User: The target is a hemerythrin-like domain-containing protein from Cocleimonas: MHSILKGLQKDHINLAKVLDIMQLQLERIAEGDDVALALMFDASTYIQNYPDMIHHPRENKVFEVFKYRSGDEAEVFKTLIQQHEEMPDVTIKFKRLLNEAINGLGFISREELVKKIQEYIDLEREHMNLEEAVVFPLINKTLEDKDWKLLEELIETESDPLFTDKIEESFKVLYQSISGQAA

The starting design is a 72-residue minibinder: SLADRLKKMKGAIKKWFKKLPKKVIDYLKKLDSGDVSGDDLDAEYARLVAEFKAFKKARKKYYKGMRKLNAQ

Predicted starting complex, target first:
């Protein structure tokens, strides 16, 4: 498996850890512990800044090379590329929902808030699962050495701002929560 | 305003997001064809790398601005 594809899978492992933390915070919110909304918002900022803005553009280049090389226009690739275009706006709307809840400005019930948060988490999991289960095996089998060599020169190299030796200050609390969970 | 500038930058980044994958494919077509001279192919590659570097720089500036806006 080429290192680019391993890197994309590593991004998914890291995102899954963030989604797991979000799932735990949702349970606290459902029980009335609204302090949990702050960590949920931090997680959404991570998703905005790395999965939506860095990881998905990496994937789109790999997906387009696959479509060219295979000559096959499988519907799943069209769906995933369309989702990548839409997901940043979905994340922005989700962050707005969380910010309104934090500041007491929303008029939706706790039940509706919990439902909308769960829907966002499920969207991210379902998207990632489709890539891992269907798309990445096809890519691994289809791309040629010349395809990978070109992608190595033209793919984003920015590091994950959360899962790094030098964590950005804004993500320090989120990282500590993930690390405590794993311990 | 910072928010207005970031909205414009987001728009430009979205255009590049769509264009760069297609330009990679255009280069691969020329490489696969064997009909383009090595010198012309090297020149096209250099242009593609320069465009990608410009895109990365614009996106990095956007993320830095978004972090600043979110910290307010």
């Amino acid at each position: 498996m080429h290192s680019i594809l391993k890197g994309l899978q590593k991004d998914h492992i890291n995102l899954a850890k963030v989604l797991d933390i979000m799932q735990l915070q949702l349970e606290r919110i459902a029980e009335g512990d609204d302090v949990a909304l702050a960590l949920m918002f931090d997680a959404s900022t991570y998703i905005q800044n790395y999965p939506d803005m860095i990881h998905h553009p990496r994937e789109n280049k790999v997906f387009e090379v696959f479509k060219y090389r295979s000559g096959d226009e499988a519907e799943v690739f069209k769906t995933l590329i369309q989702q990548h275009e839409e997901m940043p706006d979905v994340t922005i709307k989700f962050k707005r929902l969380l910010n309104e809840a934090i500041n007491g400005l929303g008029f939706i019930s706790r039940e509706e808030l919990v439902k909308k948060i769960q829907e966002y988490i499920d969207l991210e999991r379902e998207h990632m699962n489709l890539e891992e289960a269907v798309v990445f095996p096809l890519i691994n089998k289809t791309l040629e050495d010349k395809d990978w060599k070109l992608l190595e020169e033209l793919i984003e190299t920015e590091s994950d701002p959360l899962f790094t030796d030098k964590i950005e200050e804004s993500f320090k609390v989120l990282y500590q929560s993930i690390s405590g969970q794993a311990a | 305003s910072l928010a207005d500038r970031l909205k414009k930058m987001k728009g430009a980044i979205k255009k590049w997001f769509k264009k760069l994958p297609k330009k990679v494919i255009d280069y691969l077509k020329k490489l696969d064809s064997g009909d383009v001279s090595g010198d012309d192919l090297d020149a096209e590659y250099a242009r593609l790398v320069a465009e990608f570097k410009a895109f990365k720089k614009a996106r990095k500036k956007y993320y830095k601005g978004m972090r600043k806006l979110n910290a307010q």

Where do they meet?

Model: Two binder helices lie against a mostly helical target surface. It includes the nonpolar M53, I54, V65, L150 and L154, the aromatic Y68, and charged residues such as K61, R69, K146 and E156. All structures here are models, and all binding outcomes are predictions drawn from them.

User: The first trial is I25M/F55K. Binder I25 rests against target E64, V65 and Y68, while F55 grazes E156. What happens?

Model: Computed binding goes down, so the start remains the working design. The variant cannot be placed reliably, leaving it unclear which replacement is responsible.

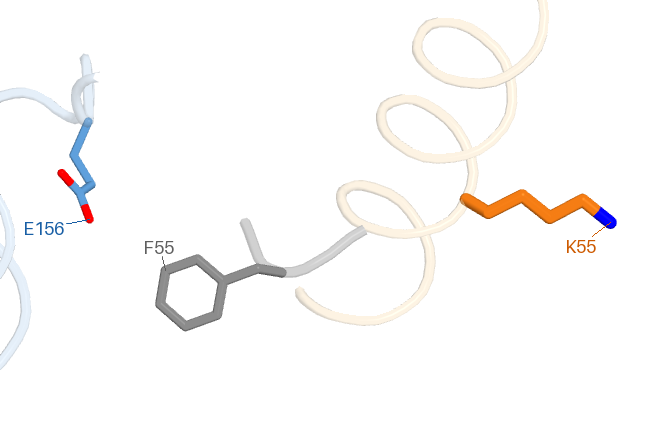
F55K near target E156, overlaid on the earlier pose, with the old side chain gray, the new orange and target residues blue. Throughout, dashed lines are the polar contacts of just the one model drawn; the text follows the consensus of the predictions, so the two can differ.

User: What about D32G/R59M? Binder D32 hydrogen-bonds to target Y68 and pairs with R69 and K146. R59 touches I54 and pairs with E156 and E158.

Model: The predicted effect is negative. No dependable pose emerges, perhaps because neither glycine nor methionine can form those salt bridges.

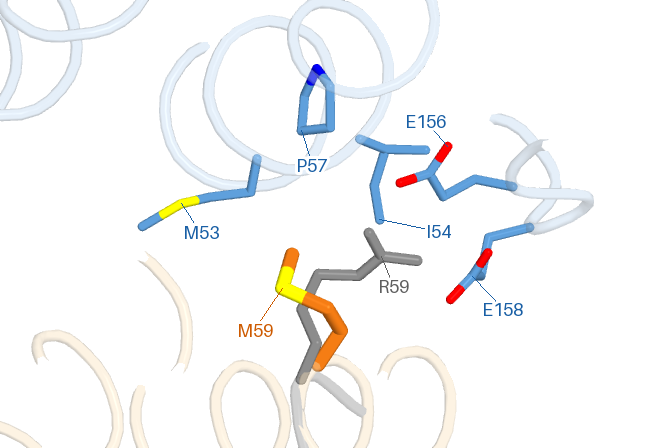
R59M near target I54, E156 and E158, overlaid on the earlier pose.

User: And K14F/Y27I? Binder K14 brushes target D89, and Y27 leans on L150.

Model: The pair is predicted to be deleterious. Its placement is uncertain, but lost charge beside an acid or reduced cover over L150 could explain it.

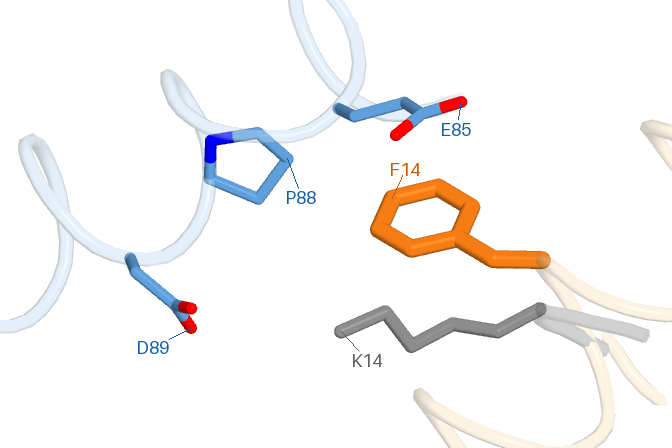
K14F near target E85, P88 and D89.

User: Next is F17Y/I25V. Binder F17 touches target P57 and N60, and I25 meets E64, V65 and Y68.

Model: Computed binding goes up sharply, making this the working design. Y17 keeps P57 and hydrogen-bonds to the backbone of target M53, V25 retains all three neighbors, and binder K14 pairs with D89. The added hydroxyl may help anchor the helix, though its effect is not isolated.

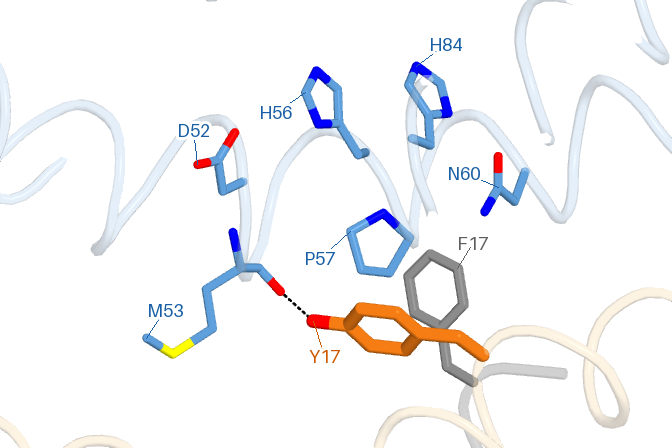
F17Y near target M53, P57 and N60.

User: Y17N/V25T changes those same binder residues, with the contacts just described. How does it fare?

Model: It is predicted to be beneficial and becomes the working design. N17 only skims target K61, and T25 keeps just Y68. The gain may come from a shifted pose, in which binder L31 reaches K146, F55 reaches K61, and K56 hydrogen-bonds to the E153 backbone.

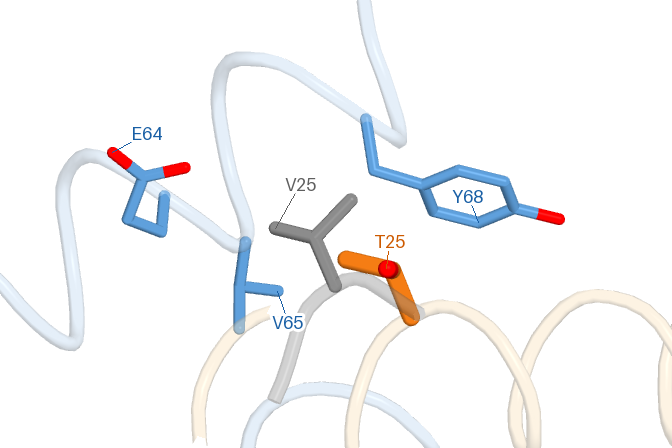
V25T near target E64, V65 and Y68.

User: What does R59E do alone? Binder R59 now forms a salt bridge with target E156.

Model: It is predicted to be neutral, and the working design stands. E59 pairs with target K61 instead. With both charges nearby, one bridge apparently substitutes for another.

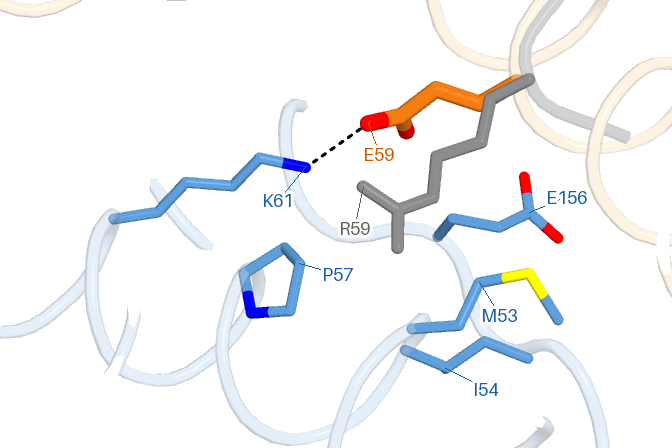
R59E near target K61 and E156.

User: And L28M/F55L? Binder L28 sits against target Y68 and L150, and F55 against K61.

Model: The predicted effect is strongly negative, with no trustworthy pose. Both replacements stay hydrophobic, suggesting that shape matters at one or both positions.

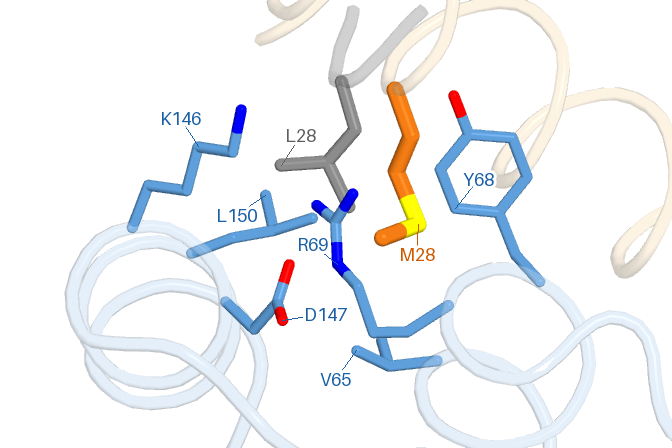
L28M near target V65, Y68 and L150.

User: Next is Y45F/R67K. Binder Y45 touches target L150, while R67 touches N49 and pairs with E168.

Model: Computed binding holds about level, so neither is kept. The pose shifts, F45 contacts L150 and E153, and K67 scarcely reaches E168. The hydroxyl and the bridge both seem dispensable.

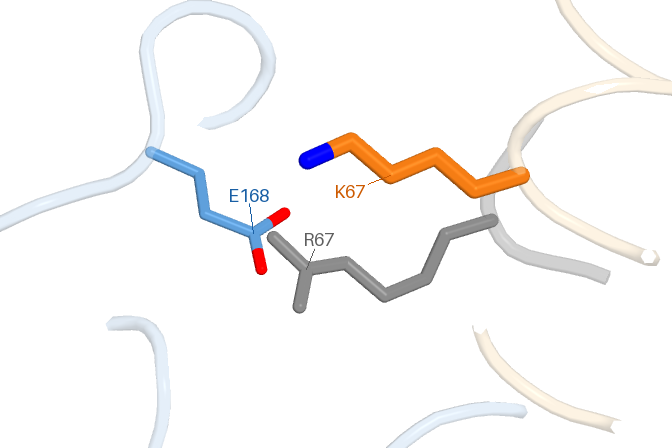
R67K near target E168, with the old binder overlaid on the new pose.

User: How about K14P/D32I? Binder K14 grazes target E85, and D32 bonds with Y68, R69 and K146.

Model: Computed binding goes down steeply, and the placement is unreliable. Proline may disrupt the first helix, while isoleucine cannot make the aspartate's polar bonds.

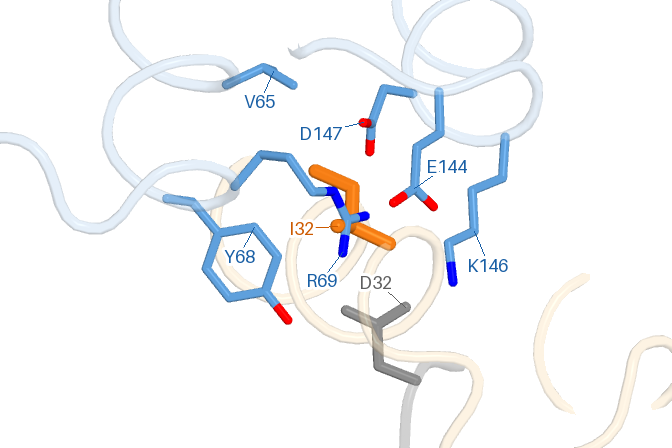
D32I near target Y68, R69 and K146, overlaid on the earlier pose.

User: What about F52I/R59E? Binder F52 lies against target E153 and L154, and R59 pairs with E156.

Model: The combination is predicted to be neutral and is not adopted. I52 keeps both neighbors, and E59 again finds K61. Since R59E alone changes little, isoleucine seems an adequate substitute here.

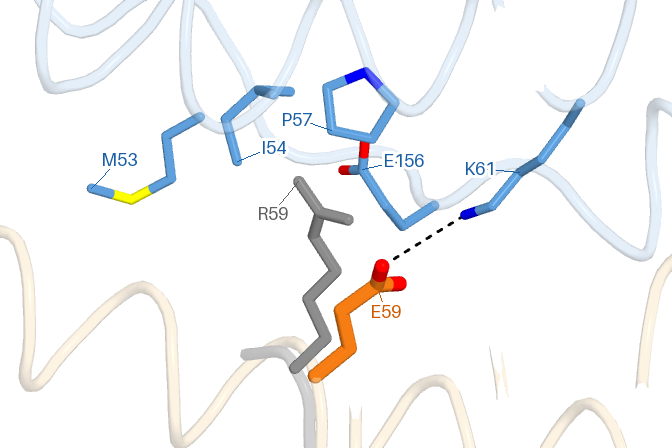
R59E near target I54, K61 and E156.

User: And L28M/F52Y? Binder L28 contacts target Y68 and L150, and F52 contacts E153 and L154.

Model: This is predicted to be strongly deleterious, with no settled pose. L28M appears in both this loss and an earlier one, so it is a suspect, but the tyrosine hydroxyl could also fit poorly.

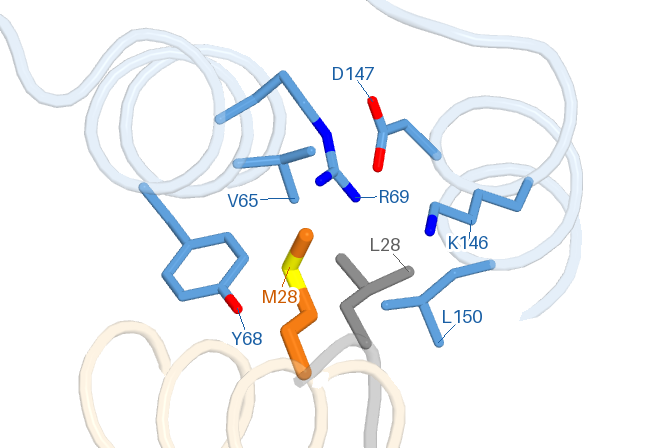
L28M near target Y68 and L150.

User: Next is K29E/K56I. Binder K29 rests on target Y68, and K56 hydrogen-bonds to the E153 backbone.

Model: The predicted effect is large and negative. E29 still touches Y68, while I56 meets E156 without the hydrogen bond. Removing two positive charges near an acidic stretch of the target may also hurt.

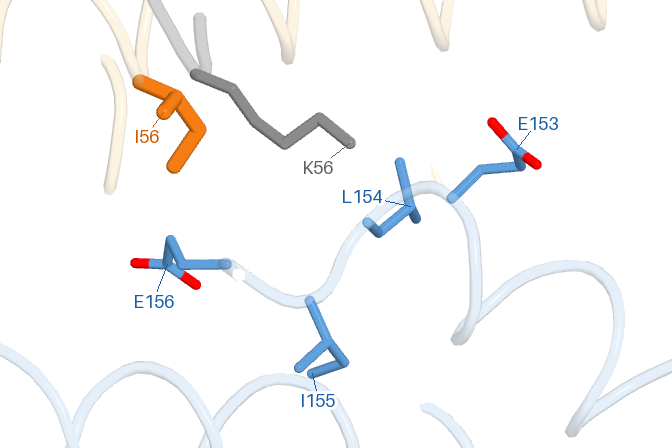
K56I near target E153, L154 and E156.

User: What about R67E/N70F? Binder R67 touches target N49 and pairs with E168. N70 hydrogen-bonds to Q48 and N49, and through its backbone to K95.

Model: Computed binding is about unchanged, so the working design stays. In a shifted pose, E67 brushes N49 and F70 meets target F41 and K95. New salt bridges from binder K10, K14 and K18 may offset the lost bonds.

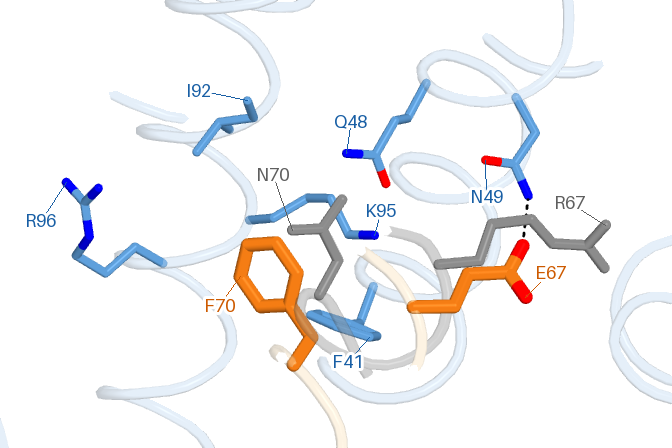
R67E/N70F near target F41, N49 and K95, with the old binder overlaid on the new pose.

User: And F55N/N70Y? Binder F55 leans on target K61, and N70 bonds with Q48, N49 and K95.

Model: Computed binding goes down a long way. The pose shifts, N55 has no lasting partner, and Y70 moves to target I92 and R96. Because an aromatic at 70 is tolerated in the previous trial, losing F55 may matter more, though neither replacement is isolated.

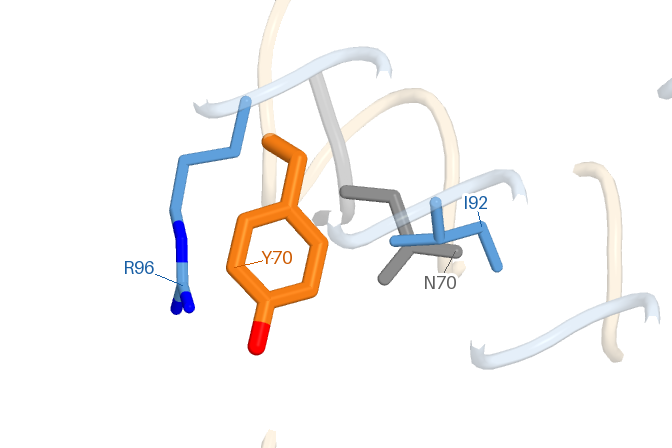
N70Y near target I92 and R96, with the old binder overlaid on the new pose.

User: How does D32R/K56Y fare? Binder D32 bonds with target Y68, R69 and K146, and K56 with the E153 backbone.

Model: It is predicted to be markedly deleterious. The pose is uncertain, but arginine would face two positive residues, and tyrosine lacks lysine's amino group.

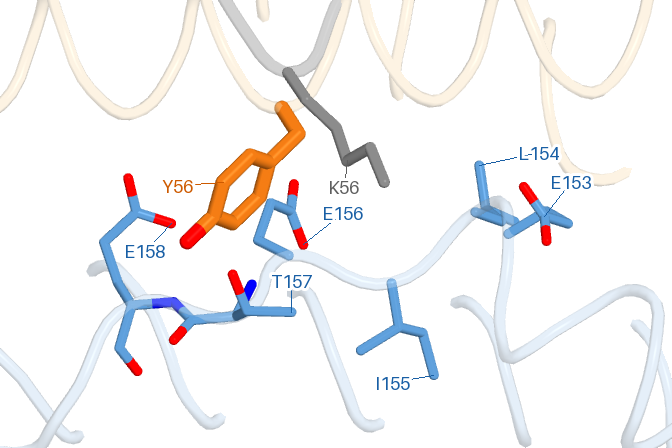
K56Y near target E153 and E156, overlaid on the earlier pose.

User: What about P21M? Binder P21 touches target E64.

Model: The predicted effect is strongly positive, giving a new working design. M21 spans target K61, E64 and L154. Its longer side chain probably fills space between two target helices, and removing proline may steady the binder's own helix.

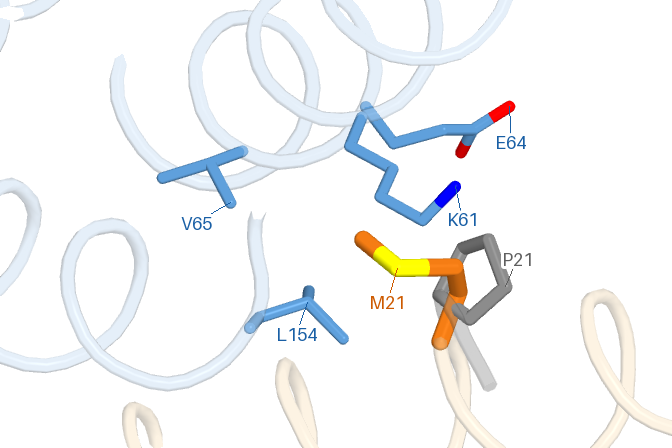
P21M near target K61, E64 and L154.

User: Next is T25I/R59E. Binder T25 touches target Y68, while R59 bonds to the M53 backbone and pairs with E156.

Model: Computed binding goes up, and both enter the working design. I25 contacts V65 as well as Y68, and E59 pairs with K61. Extra nonpolar contact may help, but R59E is tested alone only before M21 is present, so the credit is uncertain.

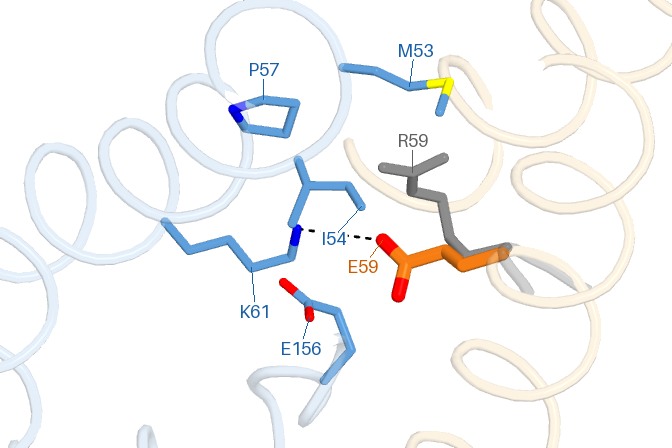
R59E near target M53, K61 and E156.

User: And M21A/F52L? Binder M21 spans target K61, E64 and L154, and F52 covers L150, E153 and L154.

Model: The pair is predicted to be deleterious and is dropped. A21 makes no persistent contact, and L52 loses L150. The smaller side chains probably leave this patch underfilled.

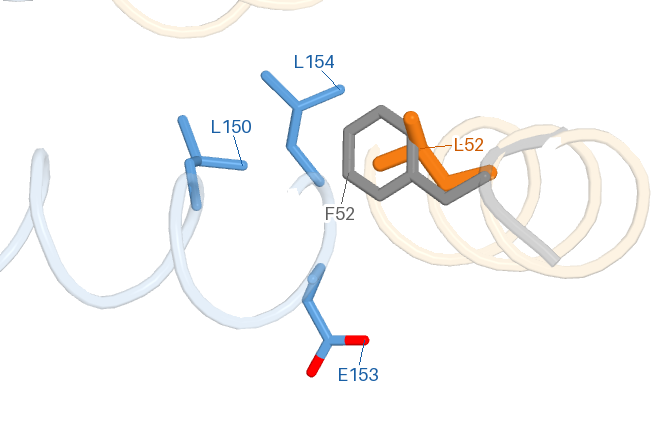
F52L near target L150, E153 and L154.

User: Which design comes out best?

Model: It carries Y17N/P21M/R59E relative to the start, with I25 restored: SLADRLKKMKGAIKKWNKKLMKKVIDYLKKLDSGDVSGDDLDAEYARLVAEFKAFKKAEKKYYKGMRKLNAQ

Its predicted binding is far better than the start's, and its interface is modeled with confidence.

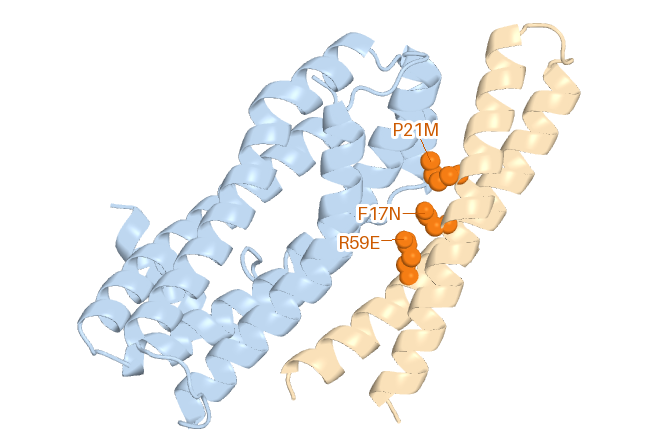
The final complex, target pale blue and binder pale orange, with side chains that differ from the start as orange spheres.

User: What does this target want from a binder?

Model: The predictions favor nonpolar cover over target V65, Y68, L150 and L154, supplied by binder V24, I25, Y27, L28, Y45 and F52. Methionine at 21 has the clearest individual support. Position 25 accepts the beta-branched isoleucine, valine or threonine, and 52 tolerates isoleucine. Binder Y62, Y63 and M66 cover target M53.

Around that core, they favor binder D32 facing target Y68, R69 and K146, and K56 reaching the E153 backbone. Position 59 can carry either charge, while 67 and 70 seem more forgiving.

They argue against proline at 14 or 21, shrinking M21, methionine at 28, and replacing D32, F55 or K56. Except for proline at 21, these cautions rest on paired replacements, so individual blame remains an inference.